Interviewer: How does a small binder grip a surface that mixes exposed aromatic rings with acidic and basic side chains, where any charge it covers must give up water? The target is a gamma-glutamylcyclotransferase AIG2-like domain-containing protein from Lachnospiraceae.

Its sequence is: MHQIFVYGTLLKGMYNYEIYCSAEDSYRQKAYVDGLLYSLKGRRYPALIEGKERIAGEIHEVSEQTLKKIDELESYFGEGHPENEYDKKFVMAYAEDGSEIGEVPVYFYNIRNEKNRALLDQRITCNDYRKYVE

The starting minibinder, of 72 residues, is: MKLTREQKKRVRSKVIKQYGDEIDPDKITFEEFKELVKEVVELLSPYPSFPNIEPSEEDYKEILELFKEVMQ

Designer: Every structure and every effect on binding discussed here comes from computation rather than measurement.

Interviewer: What does R to N at position 12 of the binder do?

Designer: This helix 1 arginine forms a salt bridge with target E72. Predicted affinity holds level, so the starting design remains the incumbent, the best so far and the basis for the next variant. Asparagine finds no lasting partner, and binder K9 also loses its bridge to E72, suggesting that these pairs contribute little.

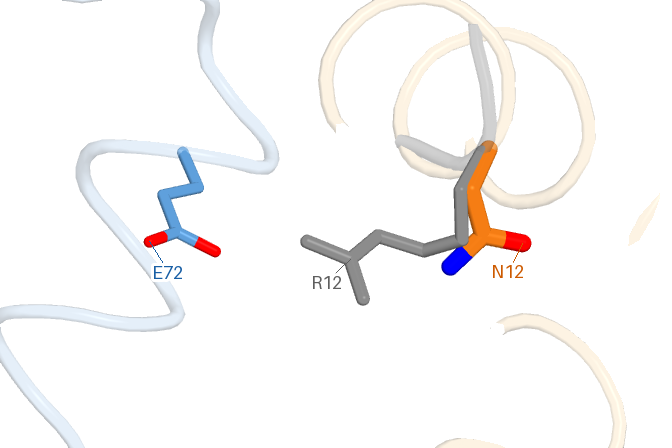
R to N at position 12, with the old side chain gray, the new one orange and target E72 blue. These views use one predicted model apiece and draw its polar contacts as dashes; a bond that most other predictions lack is treated as absent in the text.

Interviewer: And K to L at position 9?

Designer: The lysine pairs with that same target E72. Predicted affinity is essentially unchanged, and the incumbent stays. Leucine only grazes the glutamate. Water competes for exposed charges, which may make this bridge cheap to lose.

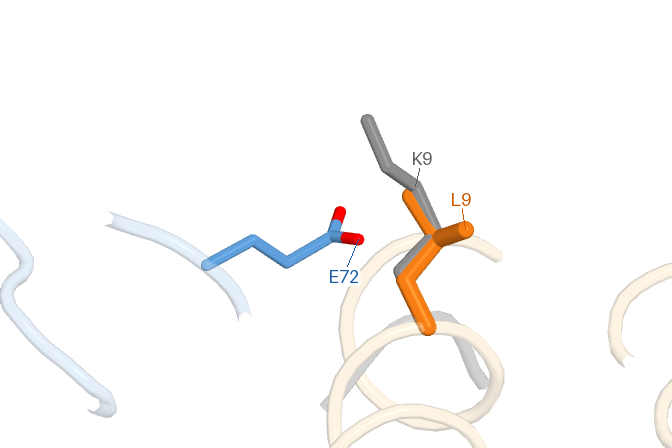
K to L at position 9, beside target E72.

Interviewer: What about Q to R at position 18, E to K at position 22 and Y to R at position 47 together?

Designer: Binder Q18 hydrogen-bonds to the backbone of target G42 and R44, and binder E22 pairs with R44. Y47, in a binder loop, rests against target E83 and hydrogen-bonds to target N116. Predicted affinity decreases sharply, and the variant is dropped. No reliable binding arrangement emerges. Added positive charge near target R43 and R44 could be repulsive, but no single edit can be blamed.

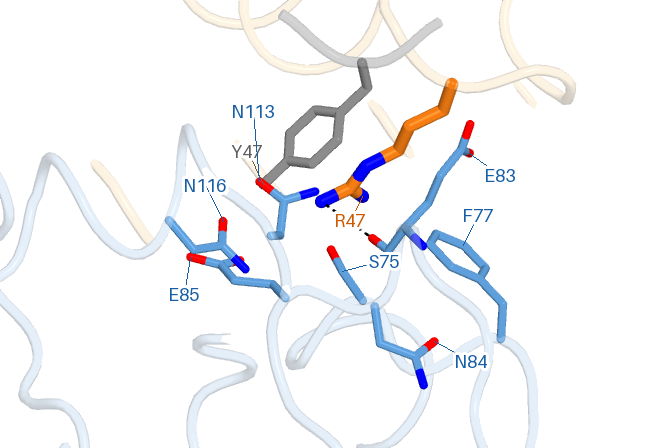
Y to R at position 47, with target residues including E83 and N116.

Interviewer: How does K to N at position 14 fare?

Designer: This helix 1 lysine bridges to target E85. There is no real change in predicted affinity, and lysine stays. Asparagine merely brushes target S75 and E85, but binder K17 picks up a bridge to E85, perhaps compensating.

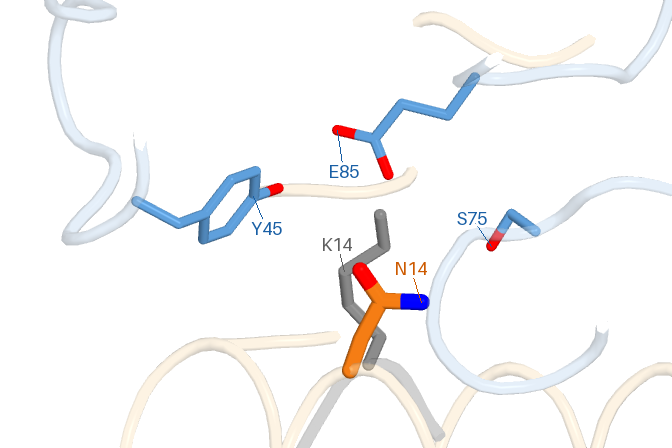
K to N at position 14, near target Y45, S75 and E85.

Interviewer: In helix 3, what follows from V to E at position 70?

Designer: Valine lies against target Y20. Predicted affinity increases greatly, making this variant the incumbent. Glutamate still touches the tyrosine and adds a hydrogen bond to it. That bond probably outweighs both the nearby negative charge of target E72 and the loss of binder S13's hydrogen bond to the E72 backbone. A tyrosine offers a polar hydroxyl as well as a ring, and valine's side chain cannot bond to it.

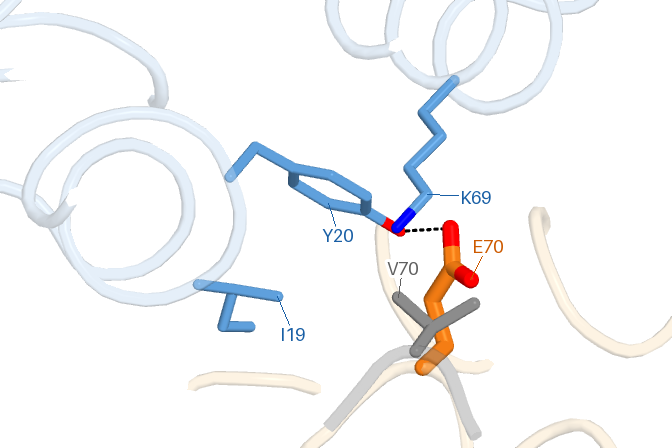
V to E at position 70, with target I19, Y20 and K69.

Interviewer: And L to M at position 43, in helix 2?

Designer: Leucine sits against target R43. Predicted affinity increases, and methionine is carried forward. It touches the same arginine, while binder K14 shifts a hydrogen bond from target Y45 to S75. A flexible, unbranched chain may fit the arginine more closely, though the contacts alone don't settle it.

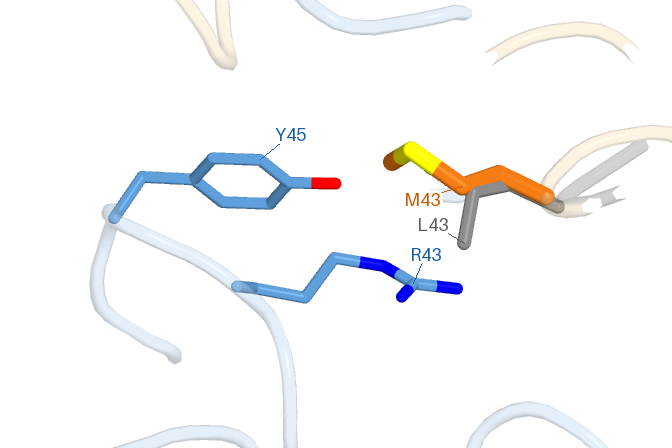
L to M at position 43, beside target R43 and Y45.

Interviewer: What happens with M to I at position 71?

Designer: In the incumbent, this helix 3 methionine leans on target I19. Predicted affinity stays about the same, so methionine remains. Isoleucine makes the same contact, and either nonpolar chain seems adequate.

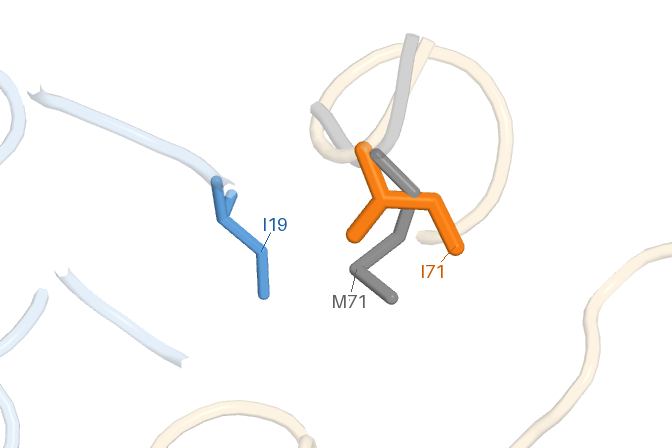
M to I at position 71, next to target I19.

Interviewer: What about I to L at position 16?

Designer: From helix 1, isoleucine nestles against target Y20 and L73. The edit decreases predicted affinity and is discarded. Leucine only skims those two, along with target Y15, N16 and I19. The side chains are isomers, so the placement of the branch probably determines how well they fill this patch.

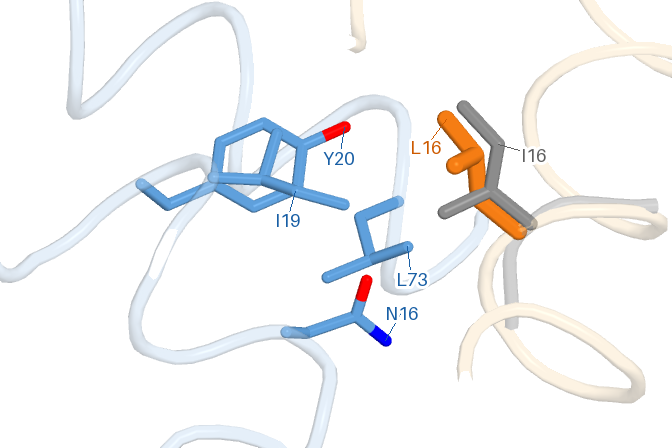
I to L at position 16, among target N16, I19, Y20 and L73.

Interviewer: How about M to Y at position 43?

Designer: Methionine rests on target R43. A large decrease in predicted affinity follows, and the incumbent stands. Tyrosine also contacts R43, so no lost partner explains it. Its bulky, rigid ring may fit poorly where leucine is accommodated and methionine can adapt.

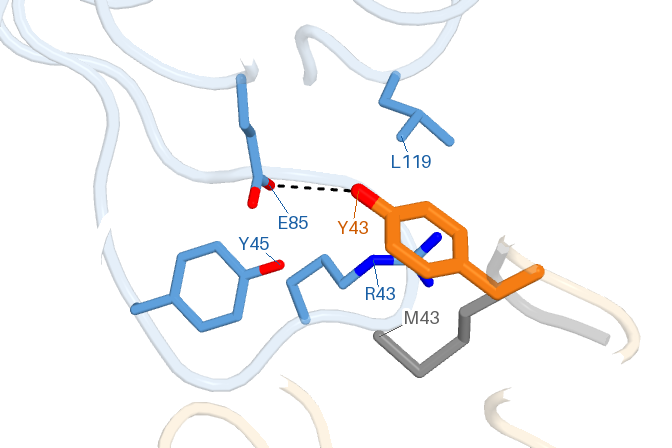
M to Y at position 43, with target R43, Y45, E85 and L119.

Interviewer: And E to L at position 70?

Designer: Glutamate both touches and hydrogen-bonds to target Y20. Predicted affinity decreases steeply, so glutamate stays. Leucine contacts target Y20 and K69 but cannot supply the hydrogen bond, which is the likely cost. Binder K9 and K14 also lose their links to target E72 and S75, respectively.

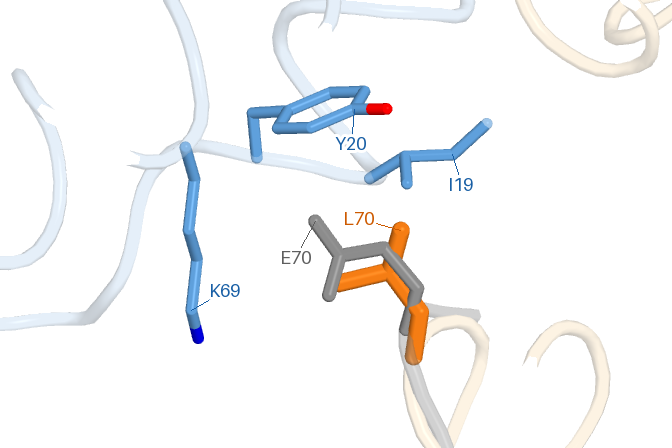
E to L at position 70, near target I19, Y20 and K69.

Interviewer: What does R to I at position 10 do?

Designer: This helix 1 arginine lies on target F77 and forms a salt bridge with target E83. Predicted affinity decreases greatly, and the edit is rejected. Isoleucine keeps the ring contact but loses the bridge, and binder E70 loses its hydrogen bond to target Y20. The arginine may help hold the whole binder in register.

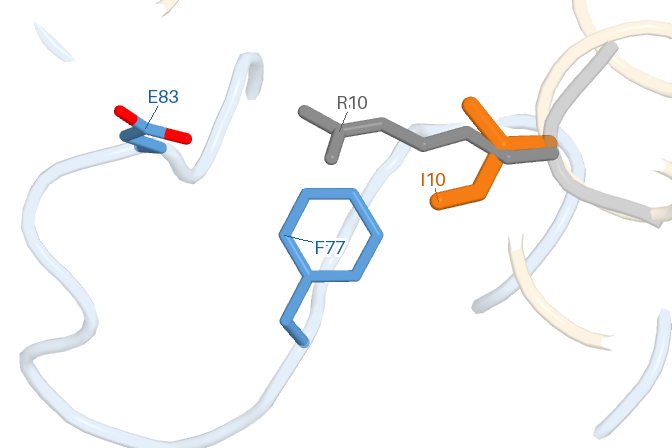
R to I at position 10, beside target F77 and E83.

Interviewer: And R to Y at position 10?

Designer: The starting point is again arginine's pairing with target F77 and E83. Here too the decrease in predicted affinity is large, and arginine stays. The variant cannot be placed with confidence, so its contacts are unknown. Neither replacement carries a positive charge, which supports a role for the salt bridge.

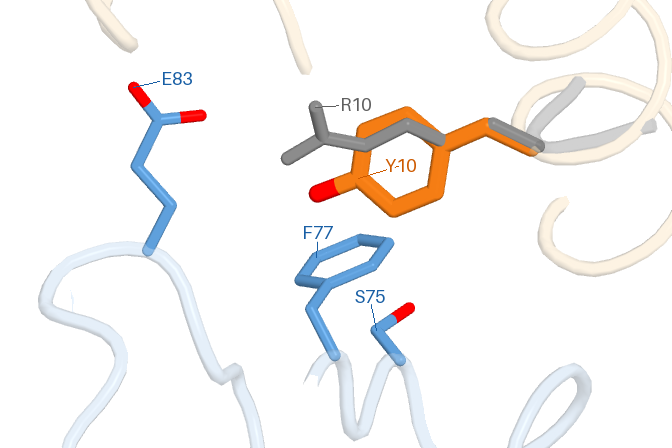
R to Y at position 10, with target S75, F77 and E83.

Interviewer: What about E to Q at position 6, E to L at position 22 and P to I at position 46 together?

Designer: Binder E6 has no stable target contact, binder E22 touches and bridges to target R44, and binder P46, in helix 2, meets target K115. Predicted affinity increases, and all three edits join the incumbent.

Q6 remains free of the target, and L22 lies against R44 without the bridge. I46 keeps the K115 contact and adds a hydrogen bond to it through its own backbone, while binder P48 leaves target E83. Replacing proline may let the backbone adjust, but the credit cannot be divided among the edits.

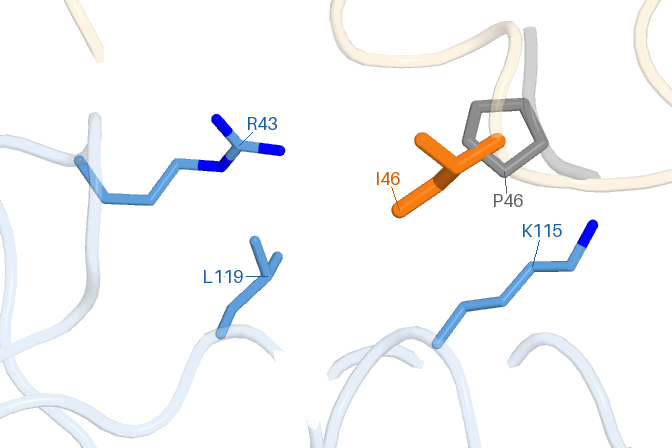
P to I at position 46, near target R43, K115 and L119.

Interviewer: How does Q to V at position 18 fare?

Designer: Glutamine hydrogen-bonds to the backbone of target G42 and R44 and lies against target R43 and R44. Predicted affinity hardly moves, and glutamine is retained. Valine preserves the R43 contact and a bond from the binder's backbone to R44, so glutamine's side-chain bonds appear dispensable.

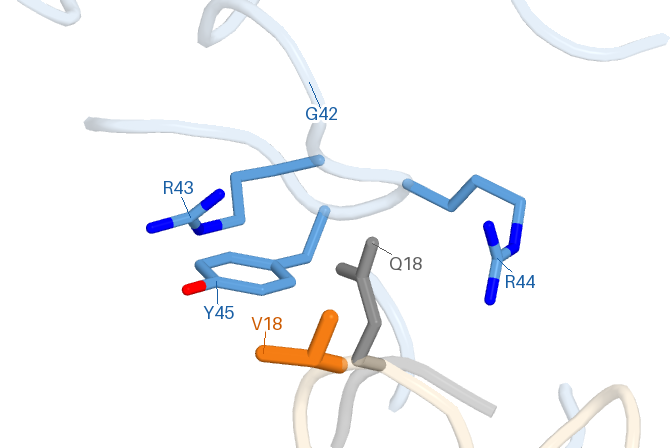
Q to V at position 18, with target G42, R43, R44 and Y45.

Interviewer: What follows from E to Y at position 70?

Designer: Glutamate's partner is still target Y20. Predicted affinity decreases, leaving the incumbent in place. Tyrosine instead contacts target I19 and K69, with backbone-mediated hydrogen bonds to K69. These apparently fall short of replacing the interaction with Y20.

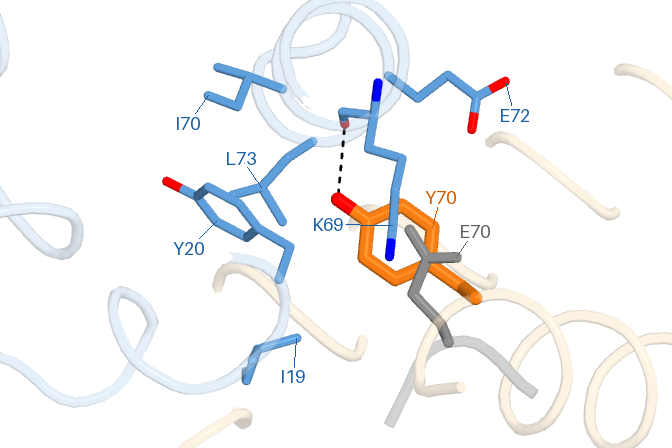
E to Y at position 70, with target residues including I19, Y20 and K69.

Interviewer: And K to T at position 17?

Designer: This helix 1 lysine reaches among target Y45, L73 and Y86 and pairs with target E74. Predicted affinity decreases sharply, so lysine stays. Threonine keeps the Y45 contact and a backbone bond to target Y15, and it bonds to the L73 backbone, but it loses the salt bridge and the packing against L73 and Y86. The site seems to need a long carbon chain with a charged tip.

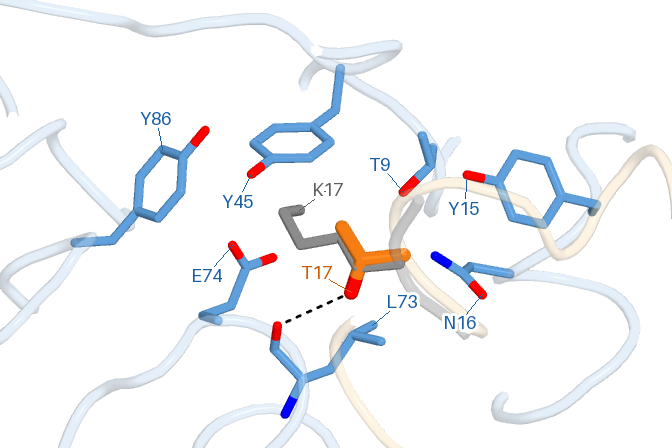
K to T at position 17, with target residues including Y45, L73, E74 and Y86.

Interviewer: What about E to V at position 70?

Designer: This restores the starting residue in place of the glutamate bonded to target Y20. Predicted affinity decreases, and glutamate is kept. Valine still touches Y20, and binder S13 regains its bond to the target E72 backbone. As with leucine and tyrosine, the missing hydrogen bond to Y20 is the likeliest explanation.

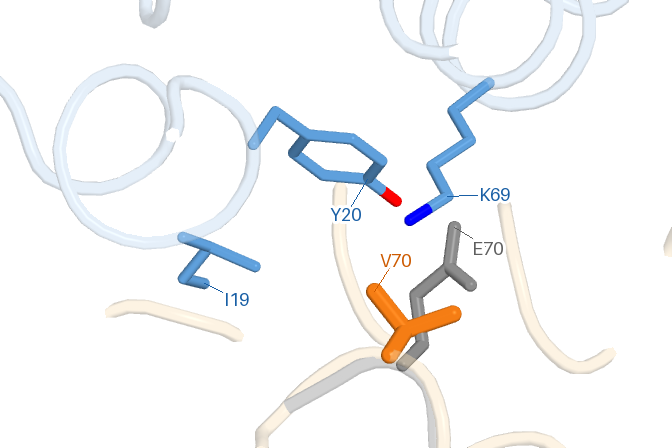
E to V at position 70, beside target I19, Y20 and K69.

Interviewer: Which design is best overall?

Designer: The incumbent, whose sequence is: MKLTRQQKKRVRSKVIKQYGDLIDPDKITFEEFKELVKEVVEMLSIYPSFPNIEPSEEDYKEILELFKEEMQ

It carries E to Q at position 6, E to L at position 22, L to M at position 43, P to I at position 46 and V to E at position 70. Its predicted affinity is far above that of the start, and its interface is modelled with confidence.

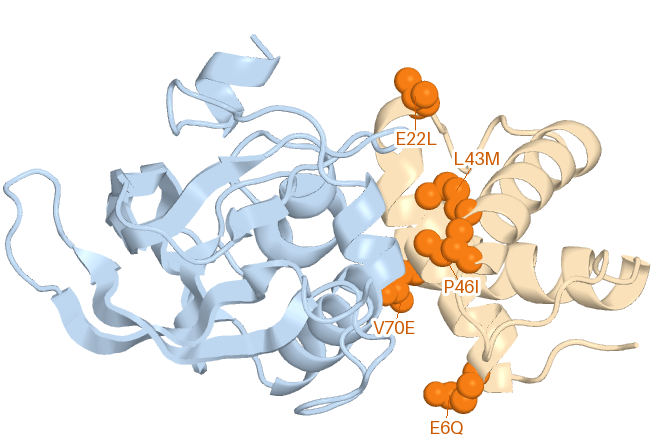
The final complex, with the target pale blue, the binder pale orange and side chains that differ from the start as orange spheres.

Interviewer: So what does this target want from a binder?

Designer: The predictions favor side chains that combine packing with a polar bond. Those are arginine at position 10 for target F77 and E83, lysine at 17 for target Y45, L73, Y86 and E74, and glutamate at 70 for target Y20.

They also favor particular nonpolar shapes: isoleucine at 16 against target Y20 and L73, and flexible methionine at 43 against target R43. Leucine at 22 and isoleucine at 46, beside target R44 and K115, are supported only as a set with glutamine at 6. Binder positions 9, 12, 14, 18 and 71 each tolerate a substitution, so a salt bridge or hydrogen bond is not automatically important.

The predictions argue against short or uncharged replacements at 10 and 17, leucine at 16, tyrosine at 43, giving up the hydrogen bond from 70 to target Y20, and adding positive charges at 18, 22 and 47 together.